# An antibody at the surface of a Holdemania chorismate mutase domain

Our starting design was an antibody Fv that sat against helices and a neighboring loop of a chorismate mutase domain-containing protein from Holdemania. Every structure and binding effect here was computed rather than measured.

Target: MQDSLQQAREMINEIDAQMAELFEKRMSAVRQVLAYKRKHQLPILDASREQIVIEKGCALIQDPELKPYYEELLIKQMELSRRYQQVLLETK

Starting design: VH: EVQLQQSGPELVKPGASVKVSCKASGYTYKFSFTYWVKQNHGESLEWIAYIRVIDGSKFYNQKFQGKATVTLDKSSSTAFMHLNSLTSEDSAVYYCARNARHTLFWGQGTLVTVSA VL: QAVVTQESALTTSPGETVTLTCRSSTGAITEDHVVNWVQEKPDHLFSGLIGVTDKRSPGVPARFSGSLTGDKAVLTITGAQTEDEAIYFCALGHQDDVVFGGGTKLTVL

Folding the sequences together gives this model.
Amino acid sequence: MQDSLQQAREMINEIDAQMAELFEKRMSAVRQVLAYKRKHQLPILDASREQIVIEKGCALIQDPELKPYYEELLIKQMELSRRYQQVLLETK
Amino acid sequence: EVQLQQSGPELVKPGASVKVSCKASGYTYKFSFTYWVKQNHGESLEWIAYIRVIDGSKFYNQKFQGKATVTLDKSSSTAFMHLNSLTSEDSAVYYCARNARHTLFWGQGTLVTVSA
Amino acid sequence: QAVVTQESALTTSPGETVTLTCRSSTGAITEDHVVNWVQEKPDHLFSGLIGVTDKRSPGVPARFSGSLTGDKAVLTITGAQTEDEAIYFCALGHQDDVVFGGGTKLTVL
Repeated sequence: MQDSLQQAREMINEIDAQMAELFEKRMSAVRQVLAYKRKHQLPILDASREQIVIEKGCALIQDPELKPYYEELLIKQMELSRRYQQVLLETK
Repeated sequence: EVQLQQSGPELVKPGASVKVSCKASGYTYKFSFTYWVKQNHGESLEWIAYIRVIDGSKFYNQKFQGKATVTLDKSSSTAFMHLNSLTSEDSAVYYCARNARHTLFWGQGTLVTVSA
Repeated sequence: QAVVTQESALTTSPGETVTLTCRSSTGAITEDHVVNWVQEKPDHLFSGLIGVTDKRSPGVPARFSGSLTGDKAVLTITGAQTEDEAIYFCALGHQDDVVFGGGTKLTVL
């Protein structure tokens, strides 16, 4: 029991480090997206893009019980991306 | 299953305004968009605007900027489209549509007739 | 802005396979587009058939399928039935624009 819990937490910690690295890479790409939107006078919200992200992302999840959780993660990531873009616009 | 109920037909004079409602019931999808569509003379379709249901973010077809205003009342699950300064060219059937993921549900349409 | 083009009319027979196409004036339709296929039956009864290119709505018969072929989006009806007689619109979403095609009237004789 205690050893299996420790093993699970060690795996989670290792994954969390990878996720943080990927998050920084993702947010760097978001800055490039904002530069494009500014140049082309596009709004931060893109309904078509949000639909695509949800469908493609959820299709990668094989366990159907996890799909609703992953969908919420995708929605939160897109919300944070829009918020970050808005902050960058305000600080110019 | 999502059901969309639109308000009844409108007969109005040029220069007037109209507000079309679209009430959603049944299955709810938190991260959907409500779309507004104009059908010209029972033929062509034109997209007017969409509104993101969870936070009310909206985007308009440039052709309808200044003509249409879309809003959402979250407590009643009802979207609204306000059309101002109506002319005979605004006479059409107007639809709302709402997605649940990739599934698009349509309202029954609202006939707007602008007559002098 | 984009012009989305569909066949104006097609005629088929029960049991036949029919293909409806959707093209954009701005270039190829790709995975970066959201393609919706919408059916209009008499008395302005609209229903969504397929979203995000190839995802059937619940309750839509398996004979309806969507795909991207070459530069265009395609709706295929494999084994058409008389109740499939309707007008079919494609709606193309890309970069915050949504554009409808002119619709294809399908006759099943």

Numbering runs sequentially along each chain, not by an antibody scheme. Antibody residues are marked heavy or light, and all others are the target's.

Heavy Phe33 and Tyr50 rested on Ala47, while heavy Arg101 and Asp55 formed salt bridges with the helices. The light chain reached Asp46 in the loop and the helix just beyond it.

## The acidic helices and the loop beside them

With heavy Arg101 changed to Ser, predicted binding was worse. This CDR-H3 arginine had lain against Ile54 and paired with Glu55 and Glu71. The mutant had no reliable pose, plausibly because short, neutral serine could not bridge those acids.

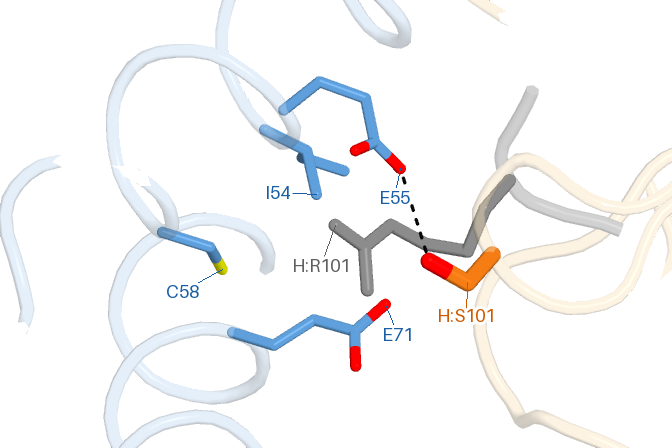
Heavy Arg101 to Ser near Ile54, Glu55 and Glu71, with the old side chain gray, the new one orange and target residues blue. Throughout, dashed lines are the polar contacts of just the one model drawn; the discussion ignores those that don't recur across predictions.

Light Thr53 to Phe, in CDR-L2, was expected to weaken the complex. The threonine had made no lasting contact, and the mutant could not be placed confidently, so the contacts offered no explanation.

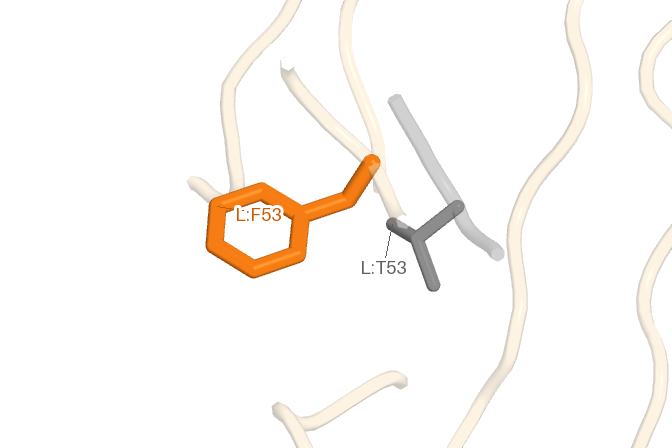
Light Thr53 to Phe, with no target residue close enough to draw.

Grafting heavy Ser57 to Asp onto the best design so far left its modelled grip about the same. This CDR-H2 position went from grazing Leu45 to packing against it, while light Asp96 lost contact with Asp46. We still had the starting design.

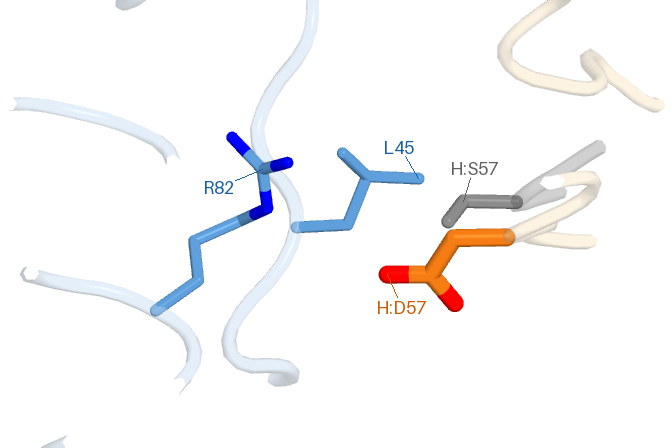
Heavy Ser57 to Asp beside Leu45 and Arg82.

A mutant combining heavy Tyr29 to Phe, heavy Asp55 to Asn and light Gln95 to Leu ranked lower for predicted binding. The original residues had supplied, respectively, a hydrogen bond to Glu71, a salt bridge to Arg82 and a hydrogen bond to Tyr36. Each change removed a polar group or charge involved, but no dependable pose emerged, and none could be blamed alone.

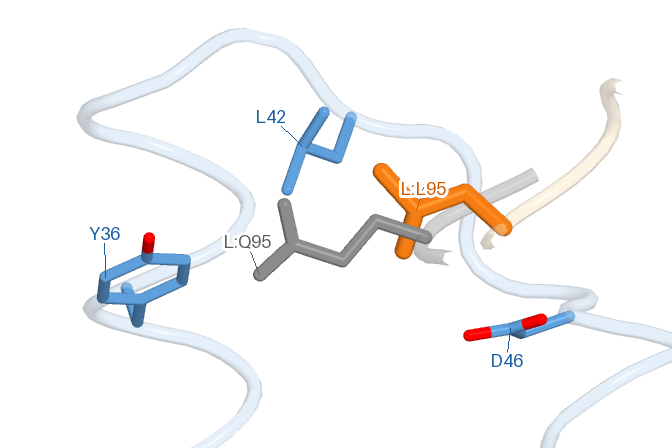
Light Gln95 to Leu near Tyr36, Leu42 and Asp46.

With heavy Ser57 to Leu, heavy Arg101 to Lys and light Val34 to Ser, computed binding was worse. The serine had only brushed Leu45, but the valine had nestled against Ser48, Gln51 and Ile52. Lysine kept the charge without arginine's broad, forked tip. Lost packing or poorer pairing with the acids might have mattered, though the pose was too uncertain to say.

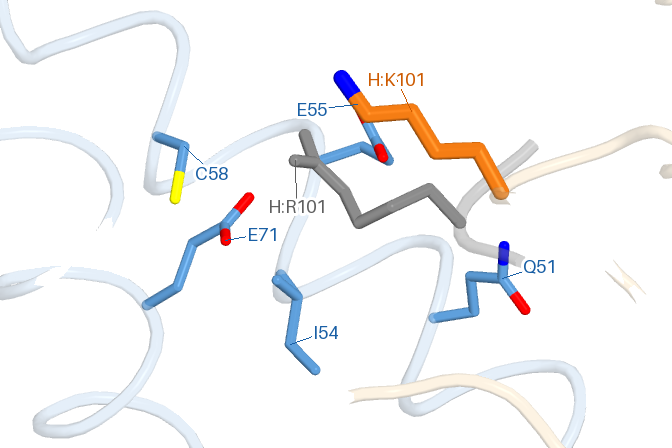
Heavy Arg101 to Lys among Gln51, Ile54, Glu55 and Glu71.

## CDR-L3, CDR-H2 and their neighboring charges

Together, heavy Ile54 to His, light His94 to Tyr and light Asp96 to Gly were expected to strengthen the complex. Light Asp96 had touched Pro43 and crowded the like-charged Asp46, whereas glycine hydrogen-bonded to Asp46 through the backbone. Heavy His54 grazed Glu79 where isoleucine had no steady partner, and light Tyr94 skimmed Ser48 as before. Relief of repulsion was a plausible reason, though no change was tested alone. We carried all three forward.

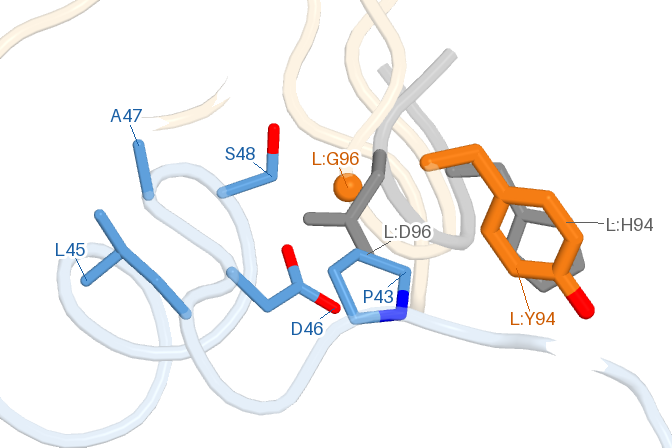
Light Asp96 to Gly and His94 to Tyr along Pro43, Leu45, Asp46 and Ser48.

Adding heavy Arg52 to Asn improved the modelled grip. The arginine had paired with Glu50 but stood close to the positive Arg82, and neutral asparagine only brushed both. Meanwhile heavy Lys30 gained a salt bridge to Glu72, and heavy Phe31 reached Met78. Escaping the repulsion apparently outweighed the lost pair, and this became the best design so far.

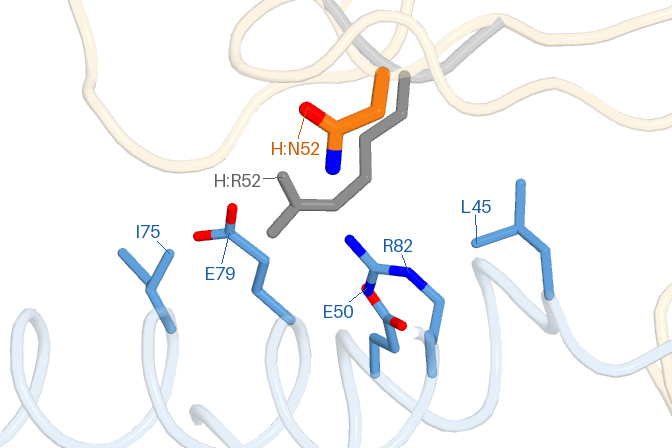
Heavy Arg52 to Asn near Glu50 and Arg82.

## CDR-H1, CDR-H3 and the helical face

Against that design, heavy Lys30 to Thr ranked higher for predicted binding. It traded the Glu72 salt bridge for a hydrogen bond to Glu71. Heavy Phe31 gained a backbone hydrogen bond to Glu71, heavy Tyr29 met Glu72, and heavy His54 settled on Ile75. The shorter side chain probably let CDR-H1 sit closer, and we kept it.

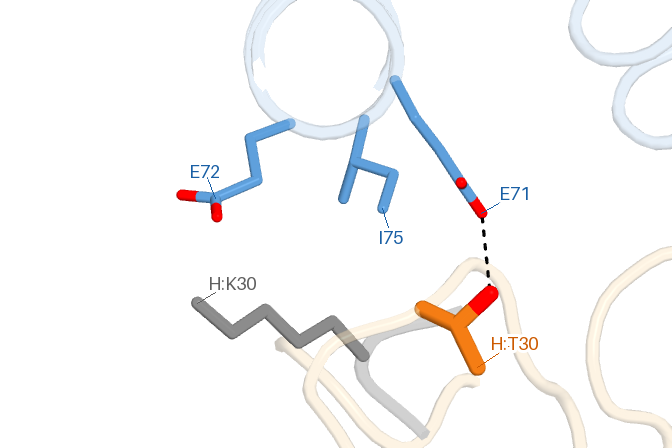
Heavy Lys30 to Thr beside Glu71, Glu72 and Ile75.

With heavy His102 changed to Phe, predicted binding was worse. Histidine had lightly touched Gln51 and Glu55, while phenylalanine packed against Ile54 and Glu55. But the hydrogen bonds from heavy Asn99 and Arg101 to Gln51 disappeared, as did that from heavy Thr30 to Glu71. The larger ring seemed to gain packing at its neighbors' expense.

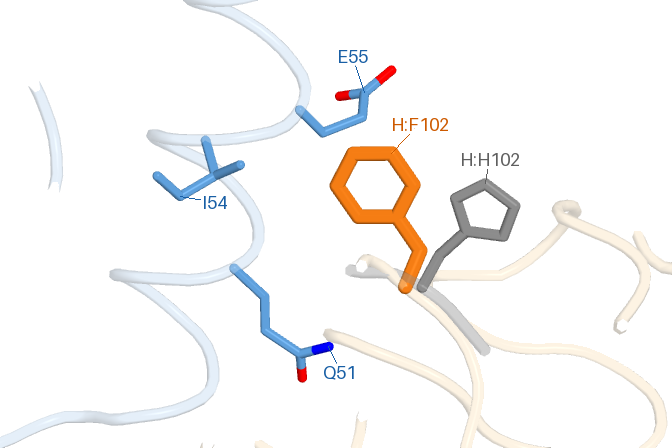
Heavy His102 to Phe near Gln51, Ile54 and Glu55.

## The contacts from Leu42 to Ala47

Light His33 to Leu, light Gln95 to Phe and light Gly96 to Lys were together expected to weaken the complex greatly. The histidine had grazed Ile52, the glutamine had rested on Leu42, and the glycine had bonded to Asp46. Lysine might seem a natural partner for that acid, yet no credible pose emerged. Added bulk in CDR-L3 was one possible cause.

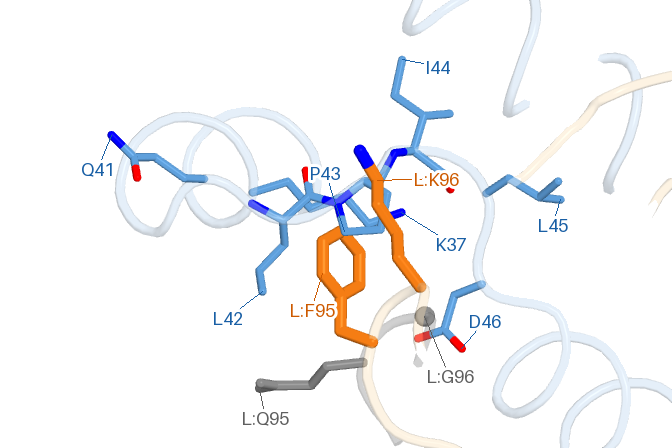
Light Gln95 to Phe and Gly96 to Lys, laid onto the earlier design's pose near Leu42, Pro43 and Asp46.

Grafting heavy Phe33 to Tyr, heavy Tyr50 to Thr and light Gly96 to Ile onto the best design so far sharply loosened its modelled grip. Heavy Tyr33 gained a hydrogen bond to Glu50 but left Leu45. Heavy Thr50 lost the tyrosine's packing on Leu45 and Ala47 and its bond to the Ala47 backbone. Light Ile96 touched Leu45 but gave up the Asp46 bond. The new contacts apparently could not repay these combined losses.

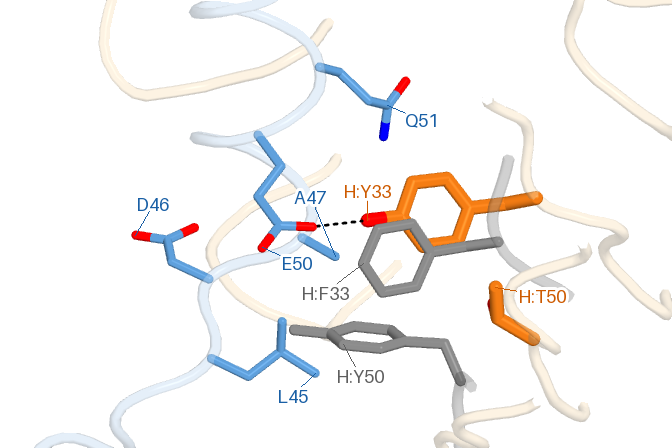
Heavy Phe33 to Tyr and Tyr50 to Thr around Leu45, Ala47 and Glu50.

## The heavy-chain loops from Ile75 to Leu45

Heavy Tyr29 to Asn ranked about equally for predicted binding and was not kept. The ring had lain against Glu72 and Ile75, which asparagine only skimmed, suggesting that this packing contributed little.

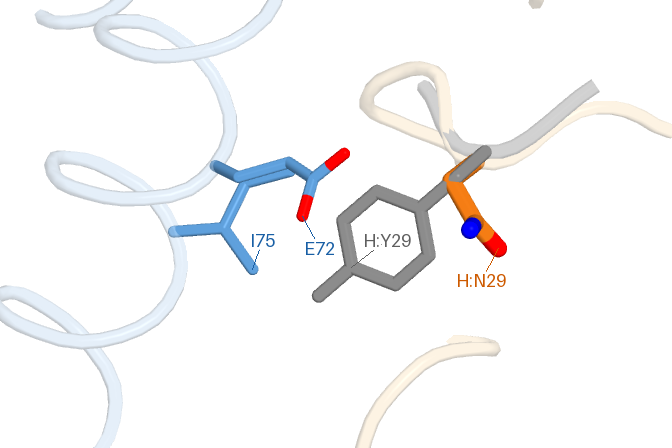
Heavy Tyr29 to Asn beside Glu72 and Ile75.

With heavy Thr30 to Lys, heavy Phe33 to His and heavy Arg101 to His, computed binding was far worse. Heavy Lys30 lost the Glu71 hydrogen bond, and heavy His101 offered that acid a hydrogen bond instead of a salt bridge. Heavy His33 still covered Leu45 and Ala47. A weaker hold on Glu71 was a likely contributor, consistent with the earlier advantage of threonine over lysine.

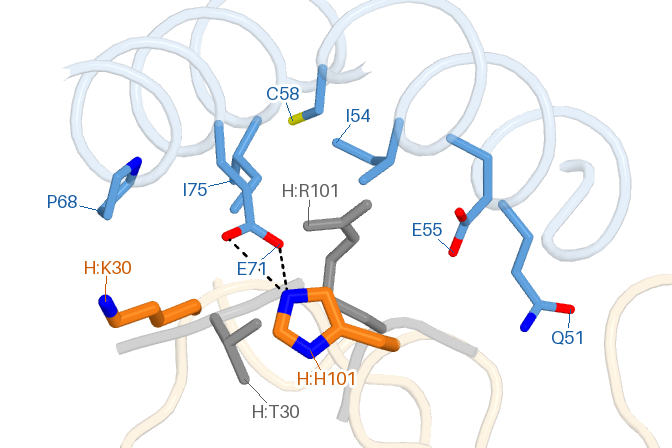
Heavy Arg101 to His and Thr30 to Lys near Gln51, Pro68, Glu71 and Ile75.

Heavy Tyr29 to Asp was expected to leave the complex about as strong, and was also set aside. Aspartate gave up the contacts with Glu72 and Ile75 altogether, again suggesting that the ring was dispensable.

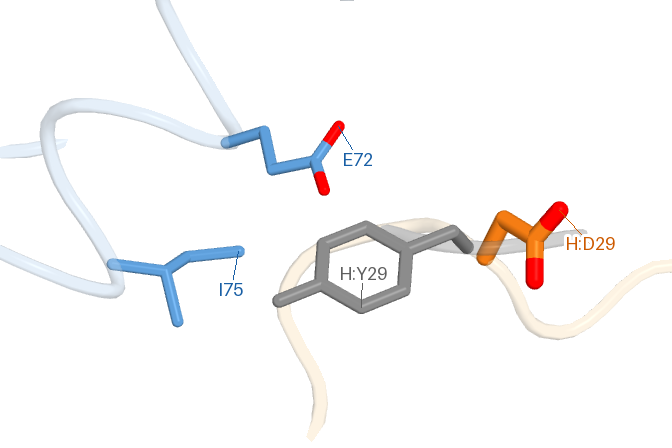
Heavy Tyr29 to Asp near Glu72 and Ile75.

Changing heavy Tyr50 to Trp greatly loosened the modelled grip. Tryptophan still covered Leu45 and Ala47 and added Asp46, but it lost the hydroxyl's bond to the Ala47 backbone. Heavy Phe33 also left Leu45, and heavy Asn99 released Gln51. Like the threonine mutant, this suggested that the site needed tyrosine's particular size and hydroxyl.

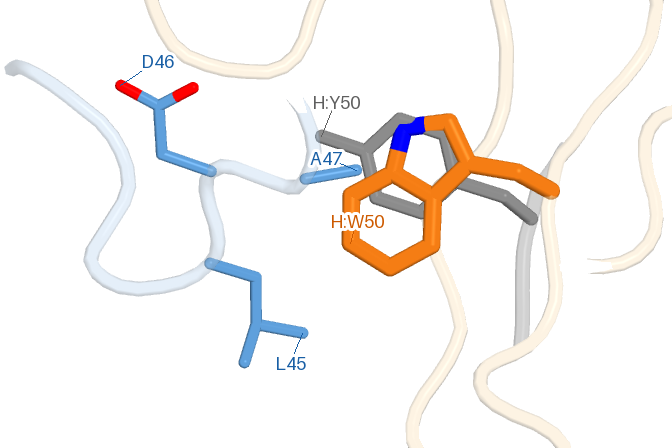
Heavy Tyr50 to Trp against Leu45, Asp46 and Ala47.

## The whole interface

The best design overall carried heavy Lys30 to Thr, Arg52 to Asn and Ile54 to His, with light His94 to Tyr and Asp96 to Gly. Its predicted binding was far better than the start's, and its interface was modelled with confidence.

Final design: VH: EVQLQQSGPELVKPGASVKVSCKASGYTYTFSFTYWVKQNHGESLEWIAYINVHDGSKFYNQKFQGKATVTLDKSSSTAFMHLNSLTSEDSAVYYCARNARHTLFWGQGTLVTVSA VL: QAVVTQESALTTSPGETVTLTCRSSTGAITEDHVVNWVQEKPDHLFSGLIGVTDKRSPGVPARFSGSLTGDKAVLTITGAQTEDEAIYFCALGYQGDVVFGGGTKLTVL

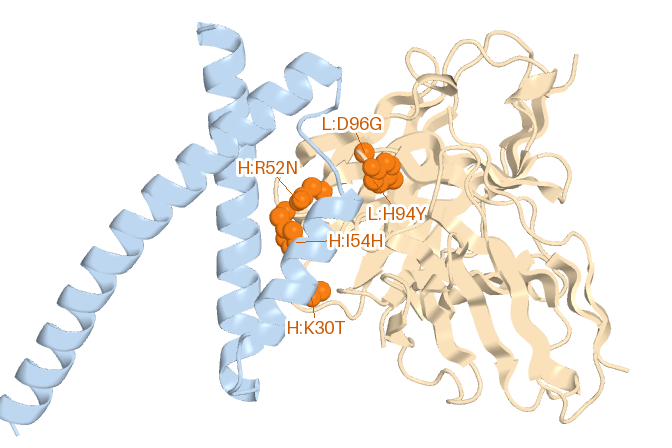
The final complex, with the target pale blue, the antibody pale orange and the changed side chains as orange spheres.

So what did this target want? The predictions favored aromatic cover over Leu45 and Ala47, from heavy Phe33 and especially heavy Tyr50 with its hydrogen bond. They favored heavy Arg101 and a short, polar heavy Thr30 at Glu71, with CDR-H3 keeping its bonds to Gln51. Heavy Phe31 lay across the helices and heavy Asp55 paired with Arg82, though neither was changed alone.

Near like charges, the predictions favored neutral residues: Asn at heavy 52 and, on less direct evidence, Gly at light 96. Heavy 29 tolerated smaller polar side chains. The things to avoid were replacing heavy Arg101, a larger ring at heavy 50 or 102, Phe at light 53 and, probably, bulk at light 96.